# Nanobody substitutions against an EfeO-type cupredoxin-like protein

The target is an EfeO-type cupredoxin-like domain-containing protein from Sphingomonas.

Target sequence: MGALLSAGFVSPAAAATRTVVIDQMKYAPVPPLKVGDVVTFVNKDLFRHTVTASNNSFNLDLMPGATGRLHINSAGHAAFYCKYHPGMRGTMDAK

Starting nanobody, numbered sequentially rather than by an antibody scheme: QVQLQESGGGLVQPGGSLRLSCAASGSTFGIYAMGWYRQVPGKERELVATILNSGGTDFADSARGRFTISRGNAKNTVYLQMNNLKPEDTAVYYCWSESRSRPGLPTWGQGTQVTVSS

A model of the two together, with the target as the first chain:
């Protein structure tokens, strides 16, 4: 008789992966985030874009077709922009 | 190096039309996109229109239906035809281009003033 080790795993309200598409010179809206979430930016546009924090705390530099990930390590508000294309801006909020 | 020279700006009454031209010169091999931004003093430049080397075009919402973009016979010249101009269209219009050799590093023209006076 083998003992079954059945640990009932209660999954905590788990960190999520959120996808944000970049296309037509725009970032898709970032959904509400939590600390521990991962945001994946997918550049589906024909142009190179960045996801650059206005306070310089992060910078993803994405060729067409590339992806990049941000790990959400703290709560707060972050504004971001593309270094290459004026007026291309987004925001994210995490709690 | 690529140089962009705009022309065709000026003063026009509301409802009028202007045609802007942008000539690219220098090392134009590899240009895959050209287009137009505009800037109102004190504000950030905003995209108006793009044209791809493949012929595809796109427009900002503010320009759609009133502006068209086209390429000249020499392919290093683009035109912005602006119809039904409004005072809100008053700005400096900048040509820009992007090249495969310097992705993400657009080249800007010096700008041409468009003034729509009521």
């Amino acid at each position: 008789m083998g003992a079954l080790l059945s640990a009932g795993f209660v999954s905590p309200a788990a960190a999520a992966t959120r996808t944000v598409v970049i296309d037509q010179m725009k970032y898709a809206p970032v959904p509400p985030l939590k600390v521990g979430d991962v945001v994946t930016f997918v550049n589906k546009d024909l142009f190179r874009h960045t996801v650059t924090a206005s306070n310089n705390s992060f910078n993803l530099d994405l060729m067409p077709g590339a992806t990049g990930r941000l790990h959400i390590n703290s709560a707060g508000h972050a504004a971001f922009y593309c270094k290459y294309h004026p007026g291309m801006r987004g925001t994210m909020d995490a709690k | 190096q690529v140089q962009l020279q705009e022309s065709g700006g000026g003063l026009v009454q509301p409802g009028g039309s202007l045609r802007l031209s942008c000539a690219a010169s220098g090392s134009t091999f590899g240009i895959y996109a050209m287009g137009w931004y505009r800037q109102v003093p004190g504000k950030e430049r905003e995209l108006v229109a793009t044209i791809l080397n493949s012929g595809g075009t796109d427009f900002a919402d503010s320009a759609r239906g009133r502006f068209t973009i086209s390429r000249g016979n020499a392919k290093n010249t683009v035109y912005l035809q602006m119809n039904n101009l409004k005072p809100e269209d008053t700005a400096v219009y900048y040509c820009w281009s992007e090249s495969r050799s310097r992705p993400g590093l657009p080249t800007w023209g010096q700008g041409t003033q468009v003034t729509v006076s009521s």

Nothing here is measured in a laboratory: all structures and effects on binding are a model's predictions.

## Step 1: W96L

Binder Trp96, in CDR3, rests against target Met25 and Phe47. What does leucine do in its place?

Prediction: The modelled interface deteriorates, and the starting design remains the incumbent, the best so far. No reliable pose emerges. Leucine is hydrophobic but probably too small to replace the broad indole ring.

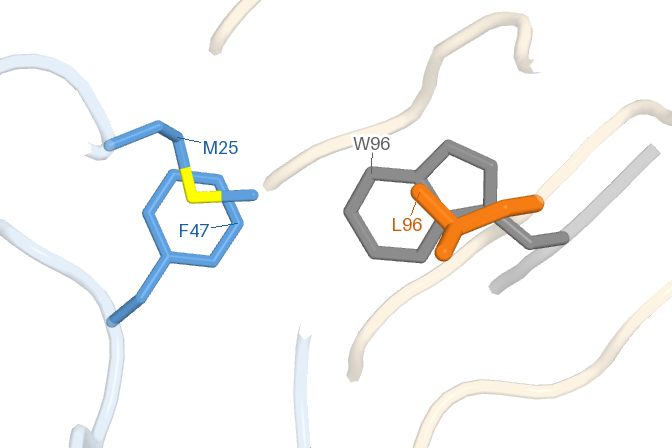
W96L, with the old side chain gray, the new one orange, and target Met25 and Phe47 blue. Here and below, any dashes link polar atoms that lie close in one sampled model; some don't hold up in repeat predictions, and the text doesn't count them.

## Step 2: P106Y

Binder Pro106, in CDR3, grazes target Tyr84. How does tyrosine fare here?

Prediction: The variant is inferior by the score and is dropped. Its placement is uncertain; perhaps the loop needs proline's rigidity or lacks room for an aromatic ring.

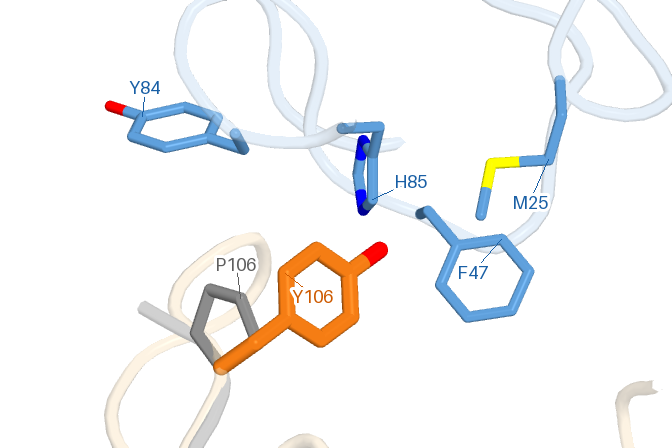
P106Y overlaid on the incumbent's pose, with target Met25, Phe47, Tyr84 and His85.

## Step 3: L52A

In CDR2, binder Leu52 lies against target Leu46 and Phe47. What follows from trimming it to alanine?

Prediction: The substitution is predicted to be harmful, so Leu52 stays. The binder has no dependable pose, plausibly because a methyl group cannot cover these two hydrophobic residues.

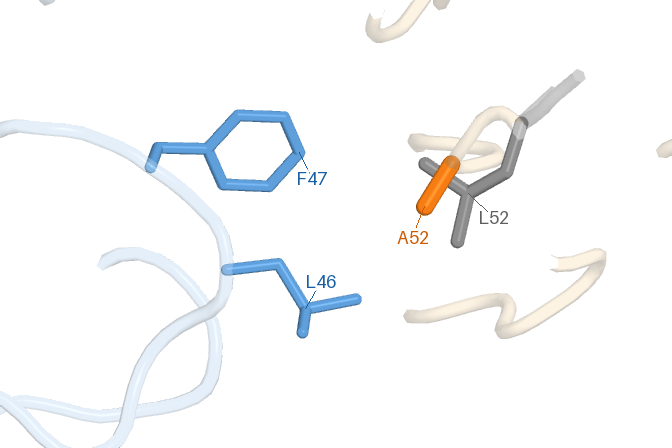
L52A beside target Leu46 and Phe47.

## Step 4: A33I

Binder Ala33, in CDR1, touches target Phe47. What is the effect of the larger isoleucine?

Prediction: Isoleucine is predicted to be damaging and is not kept. The complex is poorly defined, and the branched side chain may crowd Phe47.

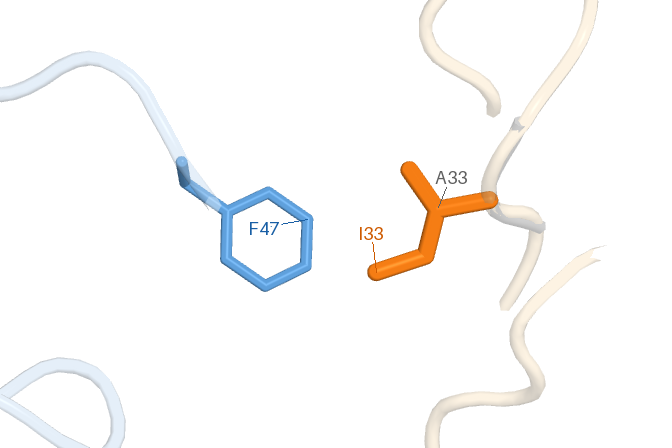
A33I overlaid on the incumbent's pose, with target Phe47.

## Step 5: A33L

Leucine branches farther from the backbone than isoleucine. How does it compare with binder Ala33 against target Phe47?

Prediction: The modelled interface deteriorates, leaving no trustworthy pose, and alanine stays. This suggests that added bulk is unwelcome wherever the branch falls.

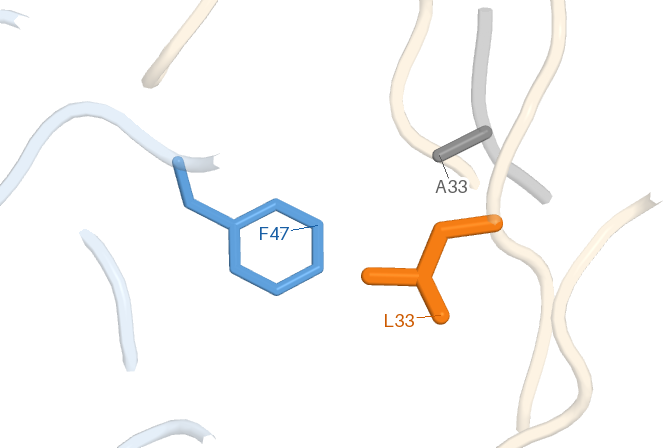
A33L beside target Phe47.

## Step 6: G104S

Binder Gly104, in CDR3, brushes target Arg48 and Tyr84. Does serine make a difference?

Prediction: Serine is predicted to be tolerated, without a gain, so the incumbent stands. Ser104 skims only Arg48, while binder Leu105 and Pro106 settle against Tyr84. Binder Pro103 loses its backbone hydrogen bond to Arg48 and its contact with target Met63. The gains and losses seem to cancel.

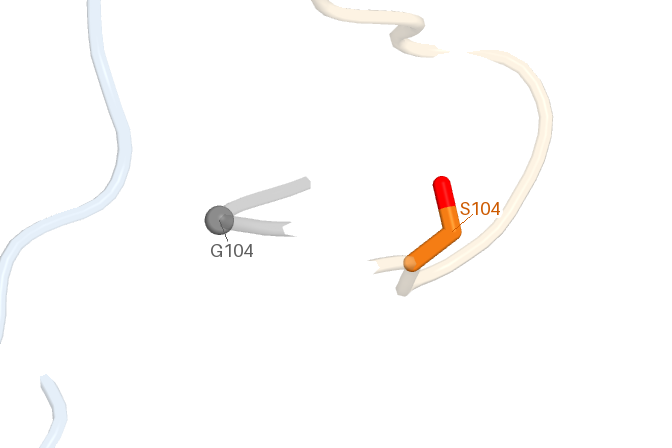
G104S with the old binder overlaid on the new pose and no target residue near enough to draw.

## Step 7: L105R

Binder Leu105, in CDR3, has no consistent contact with the target. What happens when it becomes arginine?

Prediction: The substitution is predicted to be advantageous and enters the incumbent. Arg105 has no consistent partner either, so contacts do not explain the gain. A charged side chain may simply suit this loop position better than a hydrophobic one.

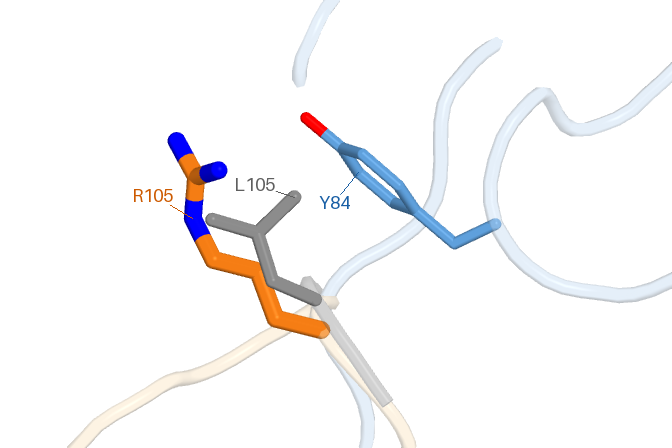
L105R with target Tyr84.

## Step 8: W96M

Binder Trp96 spans target Met25 and Phe47. How does flexible methionine perform there?

Prediction: The modelled interface deteriorates sharply, with no credible pose, and Trp96 is retained. As with leucine, hydrophobicity alone appears insufficient without the large, flat ring.

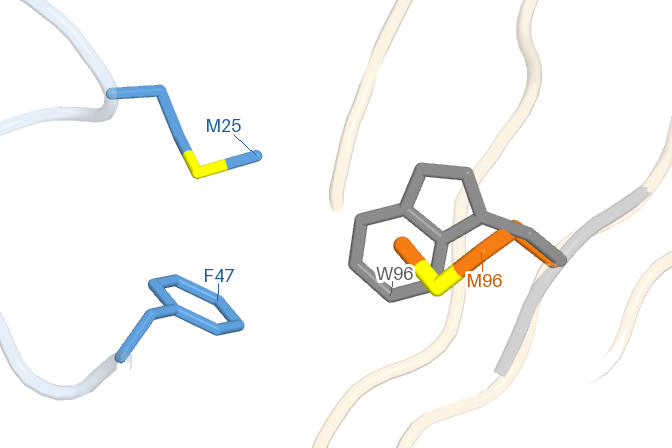
W96M overlaid on the incumbent's pose, with target Met25 and Phe47.

## Step 9: G104V

Binder Gly104 makes only glancing contact with target Arg48 and Tyr84. What does valine change?

Prediction: Valine is predicted to be harmless but no better, and glycine stays. Val104 meets target Arg48 and Met63 and forms a backbone hydrogen bond to Arg48, while binder Arg105 and Pro106 lean on Tyr84. Binder Pro103 gives up its packing against Arg48 and Met63, so the loop apparently just trades contacts.

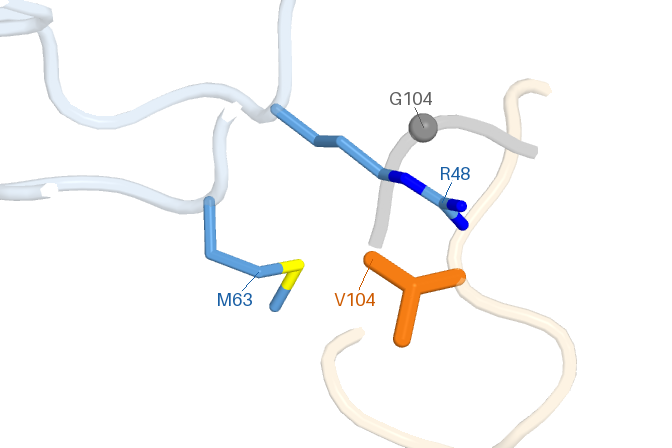
G104V with target Arg48 and Met63, the old binder overlaid on the new pose.

## Step 10: A33D

Binder Ala33 presents a methyl group to target Phe47. What if aspartate replaces it?

Prediction: Aspartate is predicted to be very harmful and is discarded. No pose can be trusted. A carboxylate would probably have to shed water beside the nonpolar ring, besides taking more room.

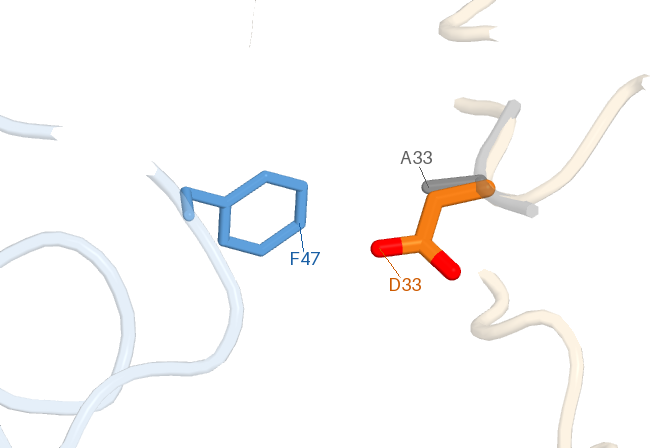
A33D overlaid on the incumbent's pose, with target Phe47.

## Step 11: A33S

Serine adds a hydroxyl where binder Ala33 meets target Phe47. How does the design respond?

Prediction: It is far inferior by the score and has no settled pose, so Ala33 remains. Taken together, the substitutions here point to a site that is both tight and nonpolar.

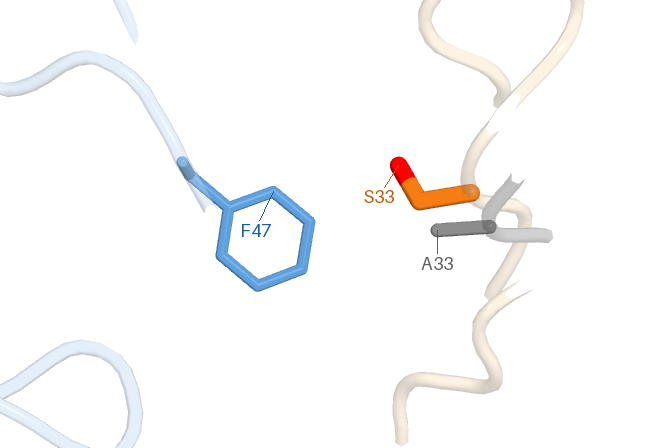
A33S beside target Phe47.

## Step 12: E98D

Binder Glu98, in CDR3, lies along target Phe47 and hydrogen-bonds to target His85. What comes of exchanging it for aspartate?

Prediction: The modelled interface deteriorates greatly, and the incumbent holds. The variant's position on the target is unclear. Aspartate keeps the charge but is one methylene shorter, so it may not reach His85.

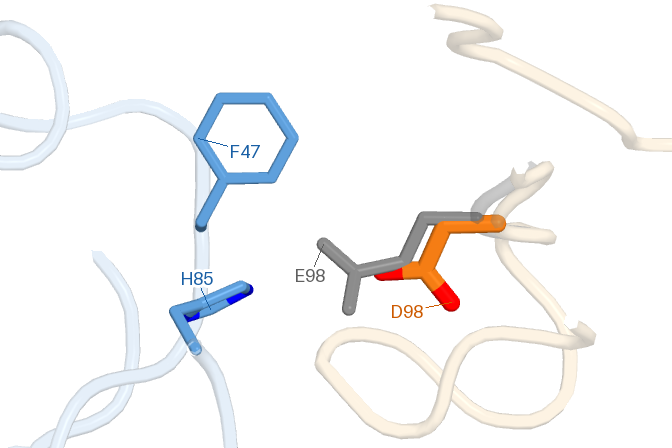
E98D overlaid on the incumbent's pose, with target Phe47 and His85.

## Step 13: E98L

How does nonpolar leucine fare where binder Glu98 contacts target Phe47 and His85?

Prediction: Leucine is predicted to be severely damaging and is rejected. No convincing pose is found. It might suit Phe47, but its side chain cannot hydrogen-bond to His85.

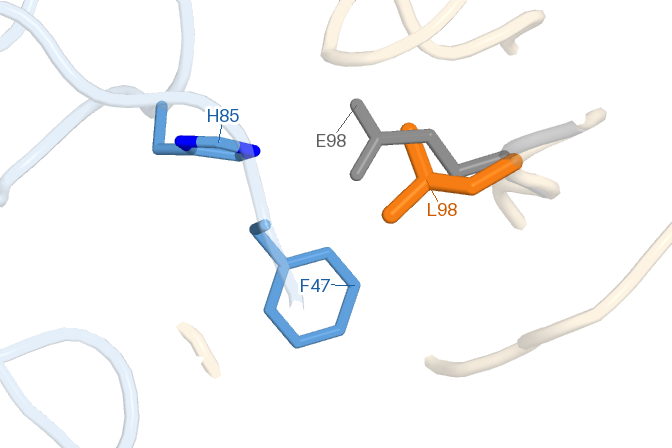
E98L overlaid on the incumbent's pose, with target Phe47 and His85.

## Step 14: E98Y

Tyrosine carries a ring and a hydroxyl. What happens when it replaces binder Glu98 beside target Phe47 and His85?

Prediction: By the score, the variant is greatly inferior, and glutamate stays. The pose is unreliable; the long, rigid side chain probably cannot put its hydroxyl where the carboxylate sits.

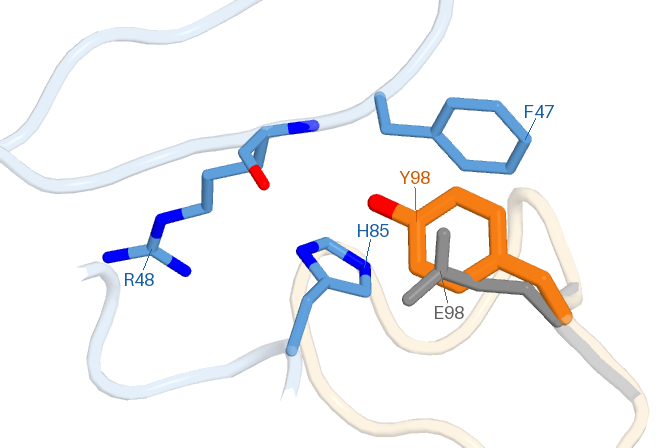
E98Y overlaid on the incumbent's pose, with target Phe47, Arg48 and His85.

## Step 15: Y32F

In the incumbent, binder Tyr32 of CDR1 touches target Phe47 and hydrogen-bonds to the backbone of target Leu46. What does phenylalanine do here?

Prediction: The modelled interface improves, and Y32F joins L105R in the incumbent. The hydrogen bond is gone, but Phe32 nestles against both Leu46 and Phe47. Nonpolar packing seems to be worth more on this patch than that bond.

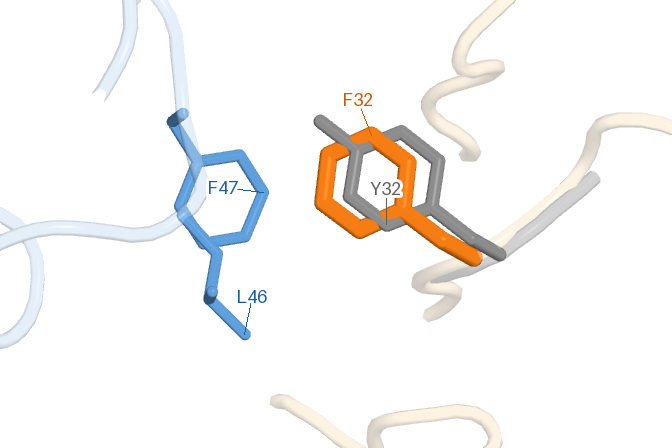
Y32F beside target Leu46 and Phe47.

## Step 16: E98I

Binder Glu98 still contacts target Phe47 and hydrogen-bonds to target His85. How does isoleucine compare?

Prediction: This substitution is predicted to be highly damaging and is set aside. The binder cannot be placed with confidence. Like leucine, isoleucine lacks the polar tip that His85 appears to require.

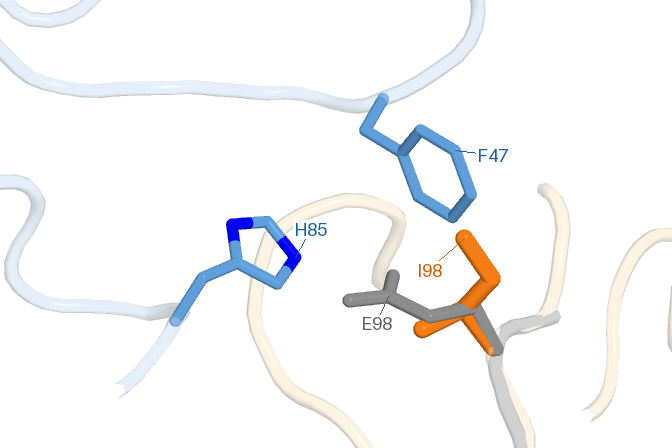
E98I overlaid on the incumbent's pose, with target Phe47 and His85.

## Step 17: F32W

Binder Phe32 covers target Leu46 and Phe47. What results from enlarging it to tryptophan?

Prediction: The modelled interface deteriorates steeply, so Phe32 is kept. Trp32 still touches Leu46 but loses Phe47, suggesting that the larger ring cannot sit in the same space.

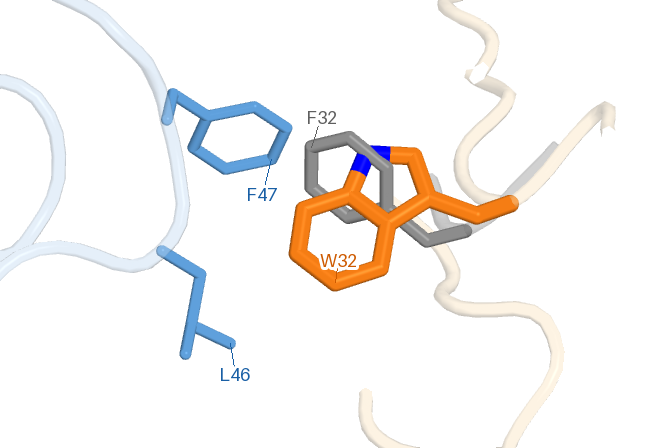
F32W beside target Leu46 and Phe47.

## Step 18: E98D

With binder Phe32 now present, what does aspartate do in place of binder Glu98, the partner of target Phe47 and His85?

Prediction: It is again predicted to be very harmful, with no dependable pose, and the incumbent is unchanged. Glutamate's reach seems to matter with either ring at position 32.

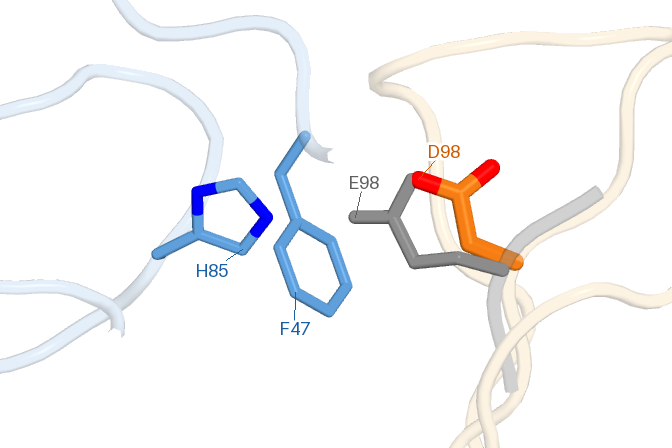
E98D overlaid on the incumbent's pose, with target Phe47 and His85.

## Step 19: D58Y

Binder Asp58, in CDR2, only just reaches target Gln24. What is the effect of tyrosine?

Prediction: The variant is superior by the score and becomes the incumbent. Tyr58 rests against Gln24, probably because its ring offers more reach and surface than the short aspartate.

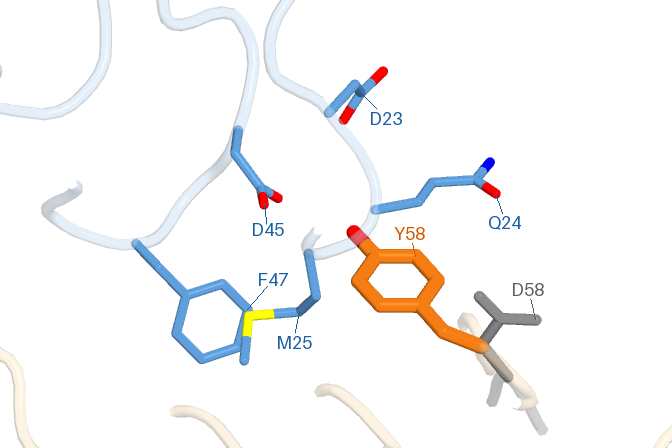
D58Y with target Asp23, Gln24, Met25, Asp45 and Phe47.

## L105R+Y32F+D58Y

The best design overall carries L105R+Y32F+D58Y. It is far superior to the start by the score, although confidence in its predicted interface is only moderate.

Final sequence: QVQLQESGGGLVQPGGSLRLSCAASGSTFGIFAMGWYRQVPGKERELVATILNSGGTYFADSARGRFTISRGNAKNTVYLQMNNLKPEDTAVYYCWSESRSRPGRPTWGQGTQVTVSS

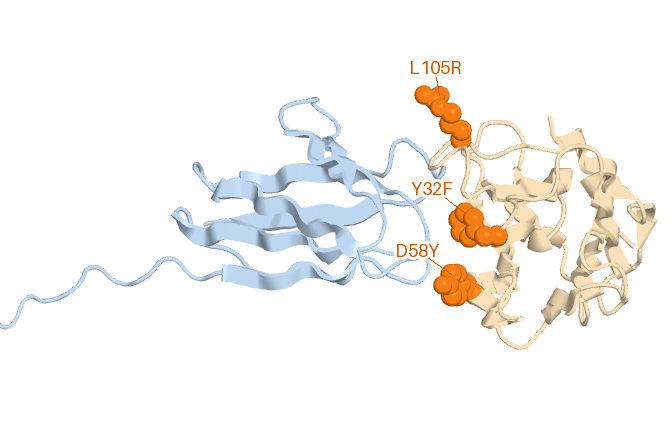
The final complex, with the target pale blue, the binder pale orange and the side chains that differ from the start as orange spheres.

## What the target wants from a binder

The predictions favor a closely fitted, mostly nonpolar cradle around target Phe47 and the nearby Leu46 and Met25. The binder builds it from phenylalanine at 32, a small alanine at 33, leucine at 52 and a broad tryptophan at 96. Binder Glu98 completes it, apparently with the length and polar tip needed to reach target His85.

At the edges, the predictions favor tyrosine at 58 against target Gln24, and arginine at 105 for reasons the contacts leave open. Position 104 accepts serine or valine without benefit, while 106 does better with proline than tyrosine.

Other contacts in the final model are untested by substitution. Binder Tyr37, Glu44, Arg45 and Trp108 surround target Pro86. Glu44 also hydrogen-bonds to the backbone of target Gly87 and forms a salt bridge with target Arg89. Binder Asp61 pairs with target Lys26, and binder Pro103 engages target Arg48 and Met63.

The predictions disfavor smaller side chains at 52 or 96, added bulk or polarity at 33, tryptophan at 32, and every replacement tried for Glu98, even one that keeps its charge.